# Reading an antibody interface, swap by swap

The target is the molybdopterin synthase sulfur carrier subunit from Rhodopirellula, possibly a single domain of it. The binder is an antibody Fv.

Target sequence: MNEPRSIEVLLFAGASEAADGADRVIVQSHENTTASDLMKQLADQYAALAPLAQRSRLAIDQKYVSPSHVIQPGAEVALIPPVSGG

Starting design: VH: EVQLVQSGAEVKKPGESLKISCKGSGYSFVYKFLGWVRQMPGKGLEWMGMIFALDSETYYSEKFKVQVTISADKSISTAYLQWSSLKASDTAMYYCARSTFKRYLNFAYWGQGTLVTVSS VL: DIVMTQTPLSLSVTPGQPASISCRSSQSLLHNNGKNYLHWYLQKPGQSPQLLIYEASNRASGVPDRFSGSGSGTDFTLKISRVEAEDVGVYYCMQSLPKQFTFGQGTKVEIK

Here is the predicted structure of the unmutated complex.
Amino acid sequence: MNEPRSIEVLLFAGASEAADGADRVIVQSHENTTASDLMKQLADQYAALAPLAQRSRLAIDQKYVSPSHVIQPGAEVALIPPVSGG
Amino acid sequence: EVQLVQSGAEVKKPGESLKISCKGSGYSFVYKFLGWVRQMPGKGLEWMGMIFALDSETYYSEKFKVQVTISADKSISTAYLQWSSLKASDTAMYYCARSTFKRYLNFAYWGQGTLVTVSS
Amino acid sequence: DIVMTQTPLSLSVTPGQPASISCRSSQSLLHNNGKNYLHWYLQKPGQSPQLLIYEASNRASGVPDRFSGSGSGTDFTLKISRVEAEDVGVYYCMQSLPKQFTFGQGTKVEIK
């Protein structure tokens, strides 16, 4: 049911910088992972991204989604950091 | 290679509508801010506003927010600047520019400019 | 609105001599993250603007090291240690505090 699954997460701006310029990271996950699950897994597996992840949103197939949204196989996943607060 | 290619020069009359475009390539268009900057003949640069194409989050200069509409079509990596009724005072060069990172909020890449001439 | 004031508005420089341009903001541009949201651009005759300096003091890629930026808070300076013919044009500072950006009036630099 919850078979292992790797999910690629695209990184931009401060997230890419925190990951030493990487354009993406691979998150070890499972089938039927939700957006909120993936965010927790990302923060747990990439300590450098954890502070930023708290203030960021996930975009799935170029749309913001609810925390309960189930991430389908082959979906494009991106971590969208906030506009730097003034 | 990042490129911003703007639509061609326009000659219009007062009262006409206009929509000019800026097509981005060589980067993730949807995940960056794109801004519009005006330069009146012989004058300096003026920031007009910017848009984040992912969700159309848009910010306007107070001076311009009722005078123009900024929009984007993410399916074709294109941003737009639009007037419903042009005035002679809209005669200017219009640049699009891409923010490098949300965090830094600077304009590292610029289009070639679109000259708009509005005259009787 | 944050007002950006450049001085001088025009500058004539003998080739090989230094030049200095001042930019003053009506409010502090020093963000809580320790960065100054102030950038410098050069617009050469007939060209689009190009980024020279970002966050007050960082040179953009490909910008010669004769260009340097300094300052913090409300007072910023762009310096050219030895002006060359290719440096002619109009220099602008810009503040980019989130959601509202403002350019200075520009400083025209010419060779005399």
């Amino acid at each position: 049911m919850n078979e292992p699954r790797s999910i690629e997460v695209l990184l931009f701006a401060g997230a890419s910088e925190a990951a030493d310029g990487a354009d993406r990271v691979i998150v070890q996950s499972h089938e039927n992972t939700t957006a909120s699950d993936l965010m927790k897994q990302l923060a747990d597996q990439y300590a450098a991204l954890a502070p930023l992840a708290q203030r960021s949103r996930l975009a799935i197939d170029q749309k913001y989604v609810s925390p309960s949204h189930v991430i389908q196989p082959g979906a494009e996943v991106a971590l969208i950091p906030p506009v730097s607060g003034g | 290679e990042v490129q911003l290619v703007q639509s061609g020069a326009e000659v219009k009359k007062p009262g006409e509508s206009l929509k000019i475009s800026c097509k981005g390539s060589g980067y993730s268009f949807v995940y960056k801010f794109l801004g519009w900057v005006r330069q009146m003949p012989g004058k300096g640069l003026e920031w007009m506003g910017m848009i984040f194409a992912l969700d159309s989050e848009t910010y306007y200069s107070e001076k311009f927010k009722v005078q123009v509409t900024i929009s984007a079509d993410k399916s074709i990596s294109t941003a737009y600047l639009q007037w419903s009724s042009l005035k002679a005072s809209d005669t200017a060069m219009y640049y699009c520019a891409r923010s490098t990172f949300k965090r830094y909020l600077n304009f590292a890449y610029w289009g070639q400019g679109t000259l708009v001439t509005v005259s009787s | 609105d944050i007002v950006m004031t450049q001085t001088p508005l025009s500058l004539s420089v003998t080739p090989g001599q230094p030049a200095s341009i001042s930019c003053r903001s009506s409010q502090s541009l020093l963000h809580n993250n320790g960065k100054n949201y102030l950038h410098w651009y050069l617009q050469k005759p007939g060209q689009s603007p190009q980024l020279l300096i970002y966050e007050a003091s960082n040179r953009a890629s490909g910008v010669p090291d004769r260009f340097s930026g300094s300052g913090s808070g409300t007072d910023f300076t762009l310096k050219i240690s030895r002006v060359e013919a290719e440096d002619v044009g109009v220099y602008y500072c810009m503040q980019s505090l989130p959601k509202q950006f403002t350019f200075g009036q520009g400083t025209k630099v010419e060779i005399k």

The target's site includes nonpolar residues such as F12, A78 and I80, a loop carrying Q62 and Y64, the acidic E17, D23 and E76, and the tail around V83. Numbering runs sequentially along each chain rather than following an antibody scheme. All structures and binding effects here are computed, and none has been tested experimentally.

## 1. Heavy-chain F52S

Binding under heavy-chain F52S is predicted to be greatly impaired relative to the start. Phenylalanine rests against target I80, whereas the serine variant has no reliable bound structure. A small polar side chain probably cannot replace that nonpolar cover, so phenylalanine stays.

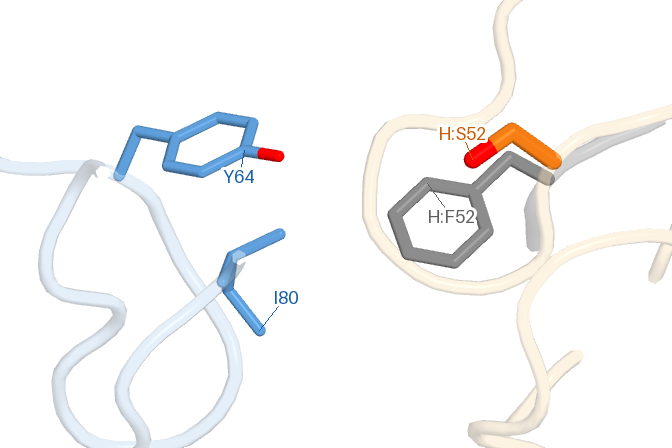
Heavy-chain F52S near target Y64 and I80, overlaid on the earlier pose, with the old side chain gray, the new one orange and target residues blue. These views use one predicted model apiece and draw its polar contacts as dashes; only those that persist from model to model count as bonds in the text.

## 2. Heavy-chain D55L and F101G

Heavy-chain D55L with F101G is a probable large impairment. The aspartate lies against target Y64, and the phenylalanine only grazes target A13. The variant cannot be placed on the target with confidence, leaving the blame unassigned. Both swaps are dropped.

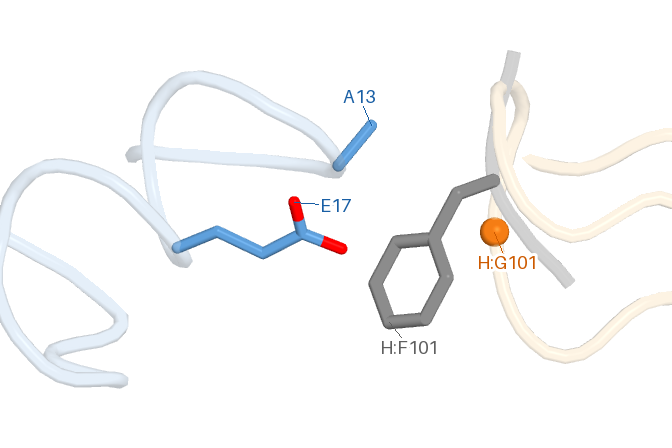
Heavy-chain F101G with target A13 and E17.

## 3. Heavy-chain Y31N and F33L

Computed binding for heavy-chain Y31N with F33L is much weaker. The tyrosine contacts target F12, A78 and I80 and hydrogen-bonds to E76, while the phenylalanine meets target V83. No dependable complex emerges without these rings, perhaps because too much nonpolar contact disappears. The start remains the best design so far.

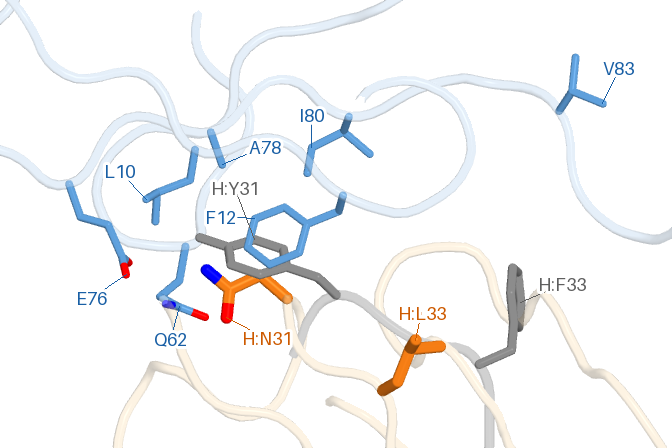
Heavy-chain Y31N and F33L with target F12, E76, A78, I80 and V83.

## 4. Heavy-chain F33W and R103S

Binding under heavy-chain F33W and R103S is predicted to improve. Tryptophan keeps the contact with target V83, while serine gives up a salt bridge to target E17. Elsewhere, heavy-chain F101 reaches target S16 and light-chain K99 reaches target V83.

The larger ring may fit the tail better, though neither swap is tested alone. Both are carried forward.

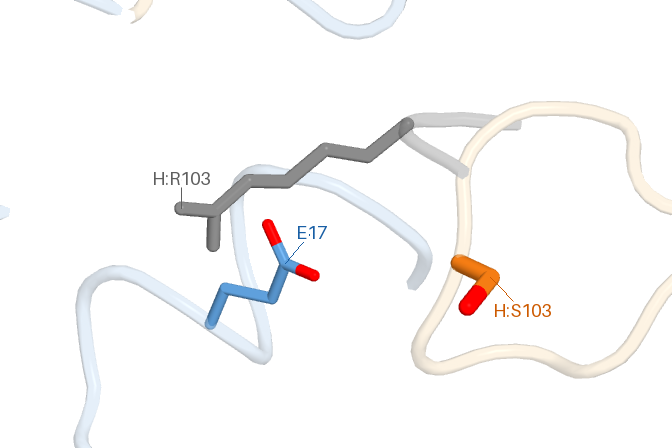
Heavy-chain R103S beside target E17, with the old binder overlaid on the new pose.

## 5. Heavy-chain V30G

Heavy-chain V30G is a probable large impairment against the new best design. Valine's contact with target Q62 gives way to a backbone hydrogen bond, and heavy-chain Y31 and F101 gain contacts with target Q62 and F12, respectively. These gains do not explain the drop, though glycine may loosen the loop. Valine stays.

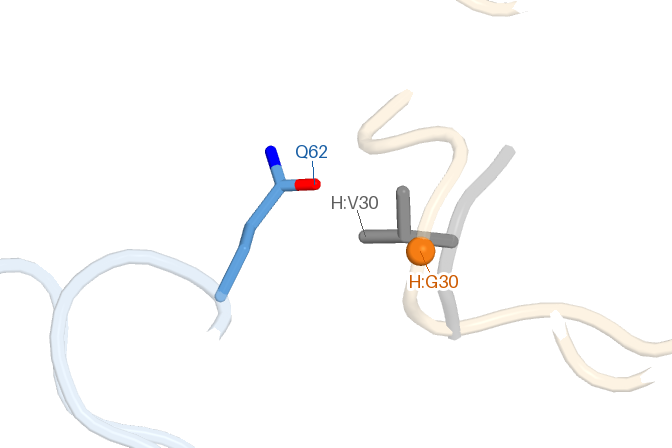
Heavy-chain V30G beside target Q62.

## 6. Heavy-chain L54T and D55M

Computed binding for heavy-chain L54T with D55M is weaker. Leucine spans target A59, Q62, Y64 and I80, but threonine reaches only Q62. Methionine spreads over target A59, Q62, K63 and Y64 without reaching I80.

Heavy-chain E57 gains a hydrogen bond to target Y64, while heavy-chain V30, heavy-chain F101 and light-chain K99 lose contacts. Leucine's nonpolar reach seems hard to replace, and the pair is dropped.

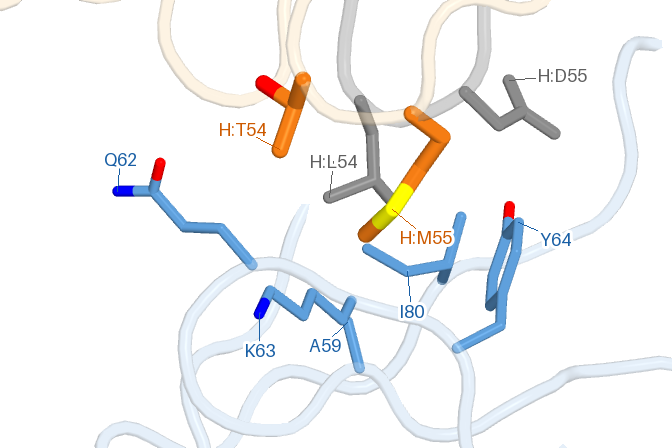
Heavy-chain L54T and D55M with target A59, Q62, K63, Y64 and I80.

## 7. Heavy-chain V30Y and W33V

Heavy-chain V30Y with W33V is a probable impairment. Tyrosine still meets target Q62, but the new valine scarcely reaches target V83. Light-chain K99 also loses that target residue, although heavy-chain F52 picks it up. Thinner cover of the tail is a plausible cause, and neither swap is kept.

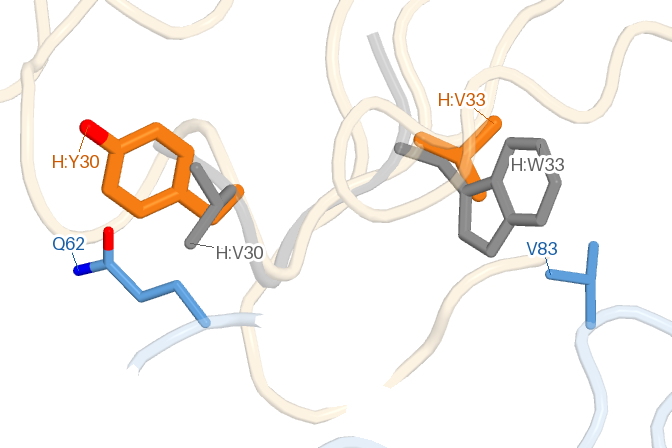
Heavy-chain V30Y and W33V with target Q62 and V83.

## 8. Heavy-chain Y31V and Y104N

Binding under heavy-chain Y31V and Y104N is predicted to be severely impaired. The first tyrosine sits among target F12, E76, A78 and I80, and the second against target A13. The variant has no trustworthy pose and is set aside. Valine lacks both the ring and the hydroxyl that bonds to target E76, but either swap could matter.

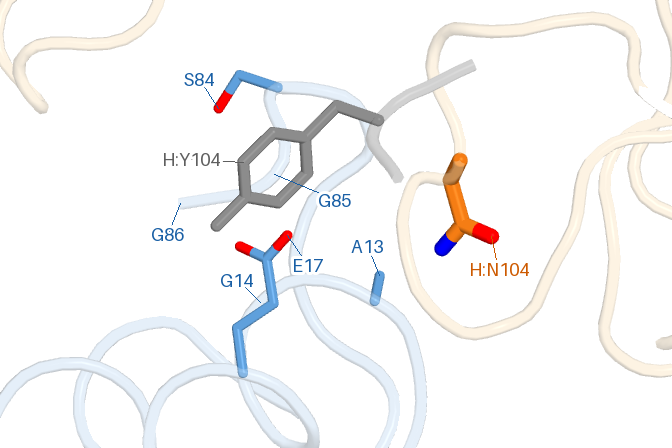
Heavy-chain Y104N overlaid on the earlier pose, near target A13, E17 and S84 to G86.

## 9. Heavy-chain F101L and light-chain Y37Q

Computed binding for heavy-chain F101L with light-chain Y37Q is essentially unaltered. Leucine keeps a backbone hydrogen bond with target A13 and trades target S16 for F12 and D23. Glutamine loses tyrosine's hydrogen bond to the backbone of target S84, but light-chain H31 forms one instead. The changes may offset each other, and the best design so far stands.

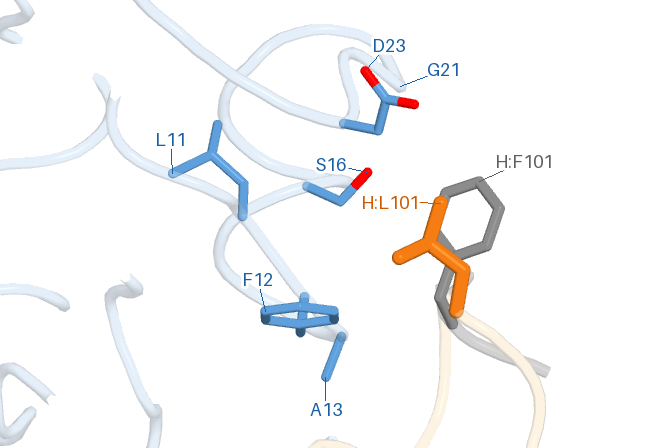
Heavy-chain F101L with target F12, A13, S16 and D23.

## 10. Heavy-chain K32Q

Binding under heavy-chain K32Q is predicted to improve. Both side chains merely brush target F12, and heavy-chain F101 loses its contact with target S16, so the contacts offer no explanation. Removing a positive charge here may help. Glutamine is carried forward.

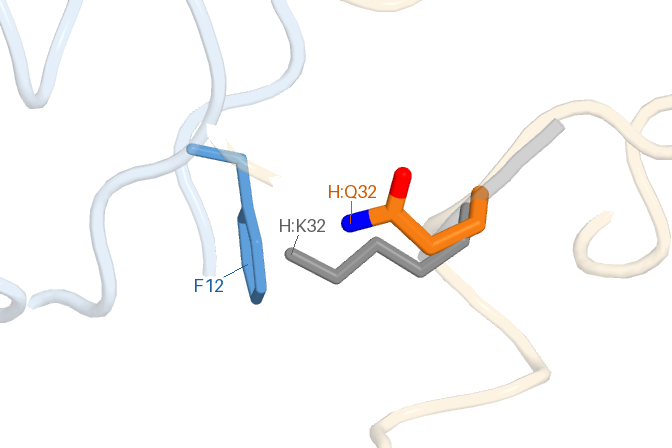
Heavy-chain K32Q beside target F12.

## 11. Heavy-chain S28W and Y31F

Heavy-chain S28W with Y31F is a probable impairment. Tryptophan reaches target L10 and F12, where serine has no lasting contact. Phenylalanine keeps tyrosine's packing but cannot hydrogen-bond to target E76, and heavy-chain L54 loses target A59. The hydroxyl may matter, although the added bulk could also be responsible. Both swaps are dropped.

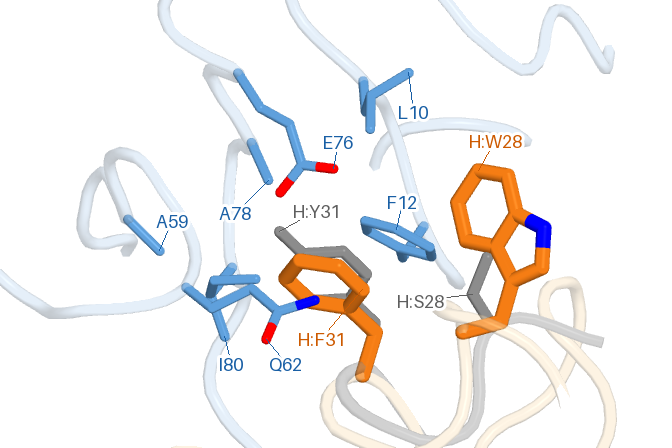
Heavy-chain S28W and Y31F with target L10, F12, A59 and E76.

## 12. Light-chain K99Y

Computed binding for light-chain K99Y is weaker. Either side chain contacts target V83. The variant also adds a hydrogen bond from heavy-chain Y27 to target R24 and a contact between heavy-chain Y104 and target V83. Nothing here accounts for the decline, and lysine stays.

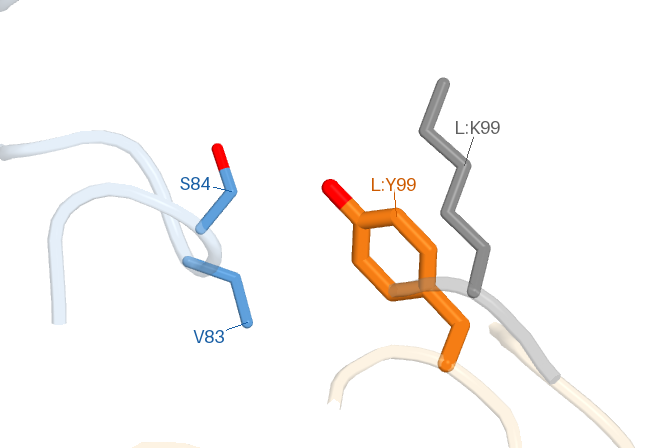
Light-chain K99Y with target V83 and S84.

## 13. Heavy-chain L54E and Y104F

Binding under heavy-chain L54E and Y104F is predicted to be greatly impaired. Leucine nestles among target A59, Q62, Y64 and I80, while tyrosine touches target A13 and G86. The variant yields no convincing complex and is discarded. A charge in leucine's largely nonpolar surroundings is the likelier problem, though the lost hydroxyl may contribute.

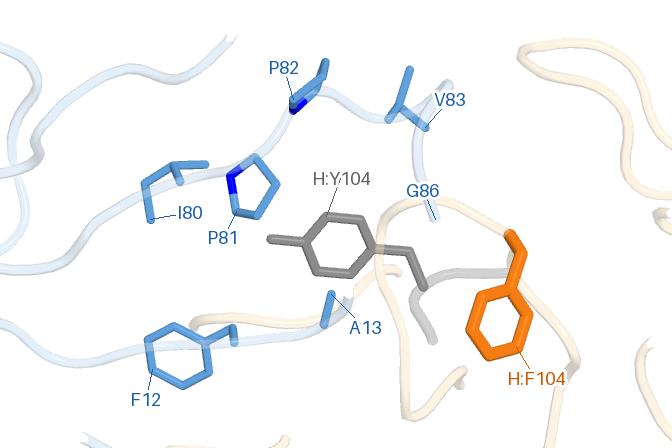
Heavy-chain Y104F overlaid on the earlier pose, near target A13, P81, V83 and G86.

## 14. Heavy-chain L54G and L105F

Heavy-chain L54G with L105F is a probable large impairment. Glycine removes the side chain that bridges target Y64 and I80, and phenylalanine enlarges one already touching target V83. A gap or crowding could be at fault, but the variant's pose is too uncertain to tell. Both leucines stay.

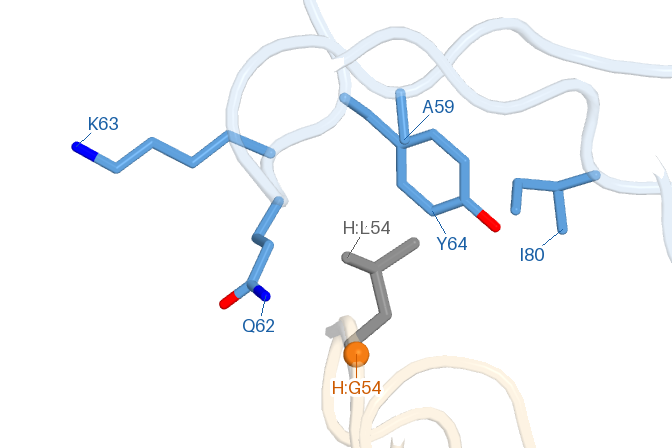
Heavy-chain L54G overlaid on the earlier pose, near target A59, Q62, Y64 and I80.

## 15. Heavy-chain F101H and S103R

Computed binding for heavy-chain F101H with S103R is tighter. Histidine retains the backbone hydrogen bond with target A13, settles against target F12 and D23, and hydrogen-bonds to the latter. Serine only skims target A13, whereas arginine restores the starting salt bridge to target E17.

Matching these acidic residues appears to outweigh the contacts lost by heavy-chain Y104 with target G86 and by light-chain P98 with target V83. Both swaps are carried forward.

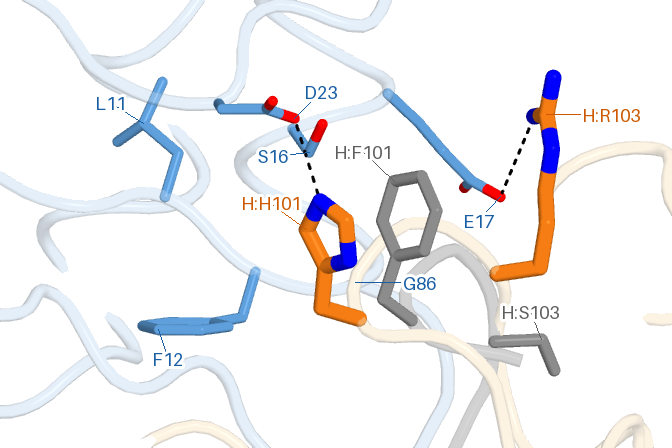
Heavy-chain F101H and S103R with target F12, E17 and D23.

## 16. Heavy-chain Q32R

Binding under heavy-chain Q32R is predicted to be impaired. Arginine lies against target F12, which glutamine hardly reaches, so closer contact is not enough. Glutamine outranks both lysine and arginine in single swaps, suggesting that positive charge is unwelcome here. It stays.

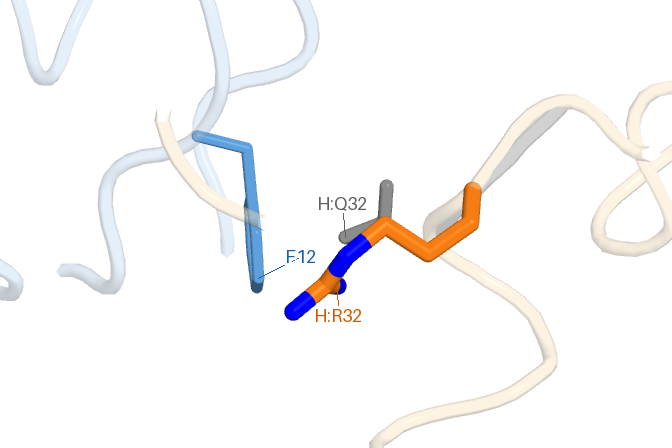
Heavy-chain Q32R beside target F12.

## What this target wants

The best design overall is variant 15, which is predicted to bind far better than the start. It carries heavy-chain K32Q, F33W and F101H, with heavy-chain R103 back in place.

Final design: VH: EVQLVQSGAEVKKPGESLKISCKGSGYSFVYQWLGWVRQMPGKGLEWMGMIFALDSETYYSEKFKVQVTISADKSISTAYLQWSSLKASDTAMYYCARSTHKRYLNFAYWGQGTLVTVSS VL: DIVMTQTPLSLSVTPGQPASISCRSSQSLLHNNGKNYLHWYLQKPGQSPQLLIYEASNRASGVPDRFSGSGSGTDFTLKISRVEAEDVGVYYCMQSLPKQFTFGQGTKVEIK

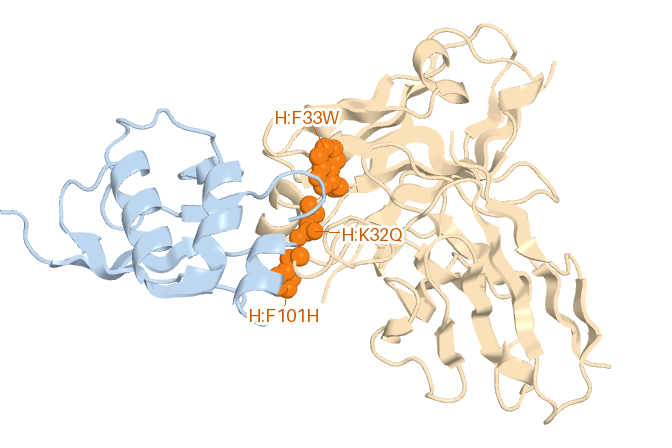
The final complex, with the target pale blue, the binder pale orange and side chains that differ from the start as orange spheres.

The predictions favor a nonpolar core built from the heavy chain. Heavy-chain Y31 covers target F12, A78 and I80 while offering a hydroxyl to target E76. Heavy-chain F52 and L54 add aromatic and aliphatic bulk at target I80, and heavy-chain W33 brings a large ring to target V83, alongside heavy-chain L105 and light-chain K99.

Around that core, they favor polar partners for the target's acids. Heavy-chain H101 hydrogen-bonds to target D23, while heavy-chain K102 and R103 form salt bridges with target D23 and E17, respectively.

The clearest things to avoid come from single swaps: glycine at heavy-chain 30, positive charge at heavy-chain 32, serine at heavy-chain 52 and tyrosine at light-chain 99. With less certainty, the paired swaps argue against shrinking heavy-chain 31 or 33, or making heavy-chain 54 small or charged.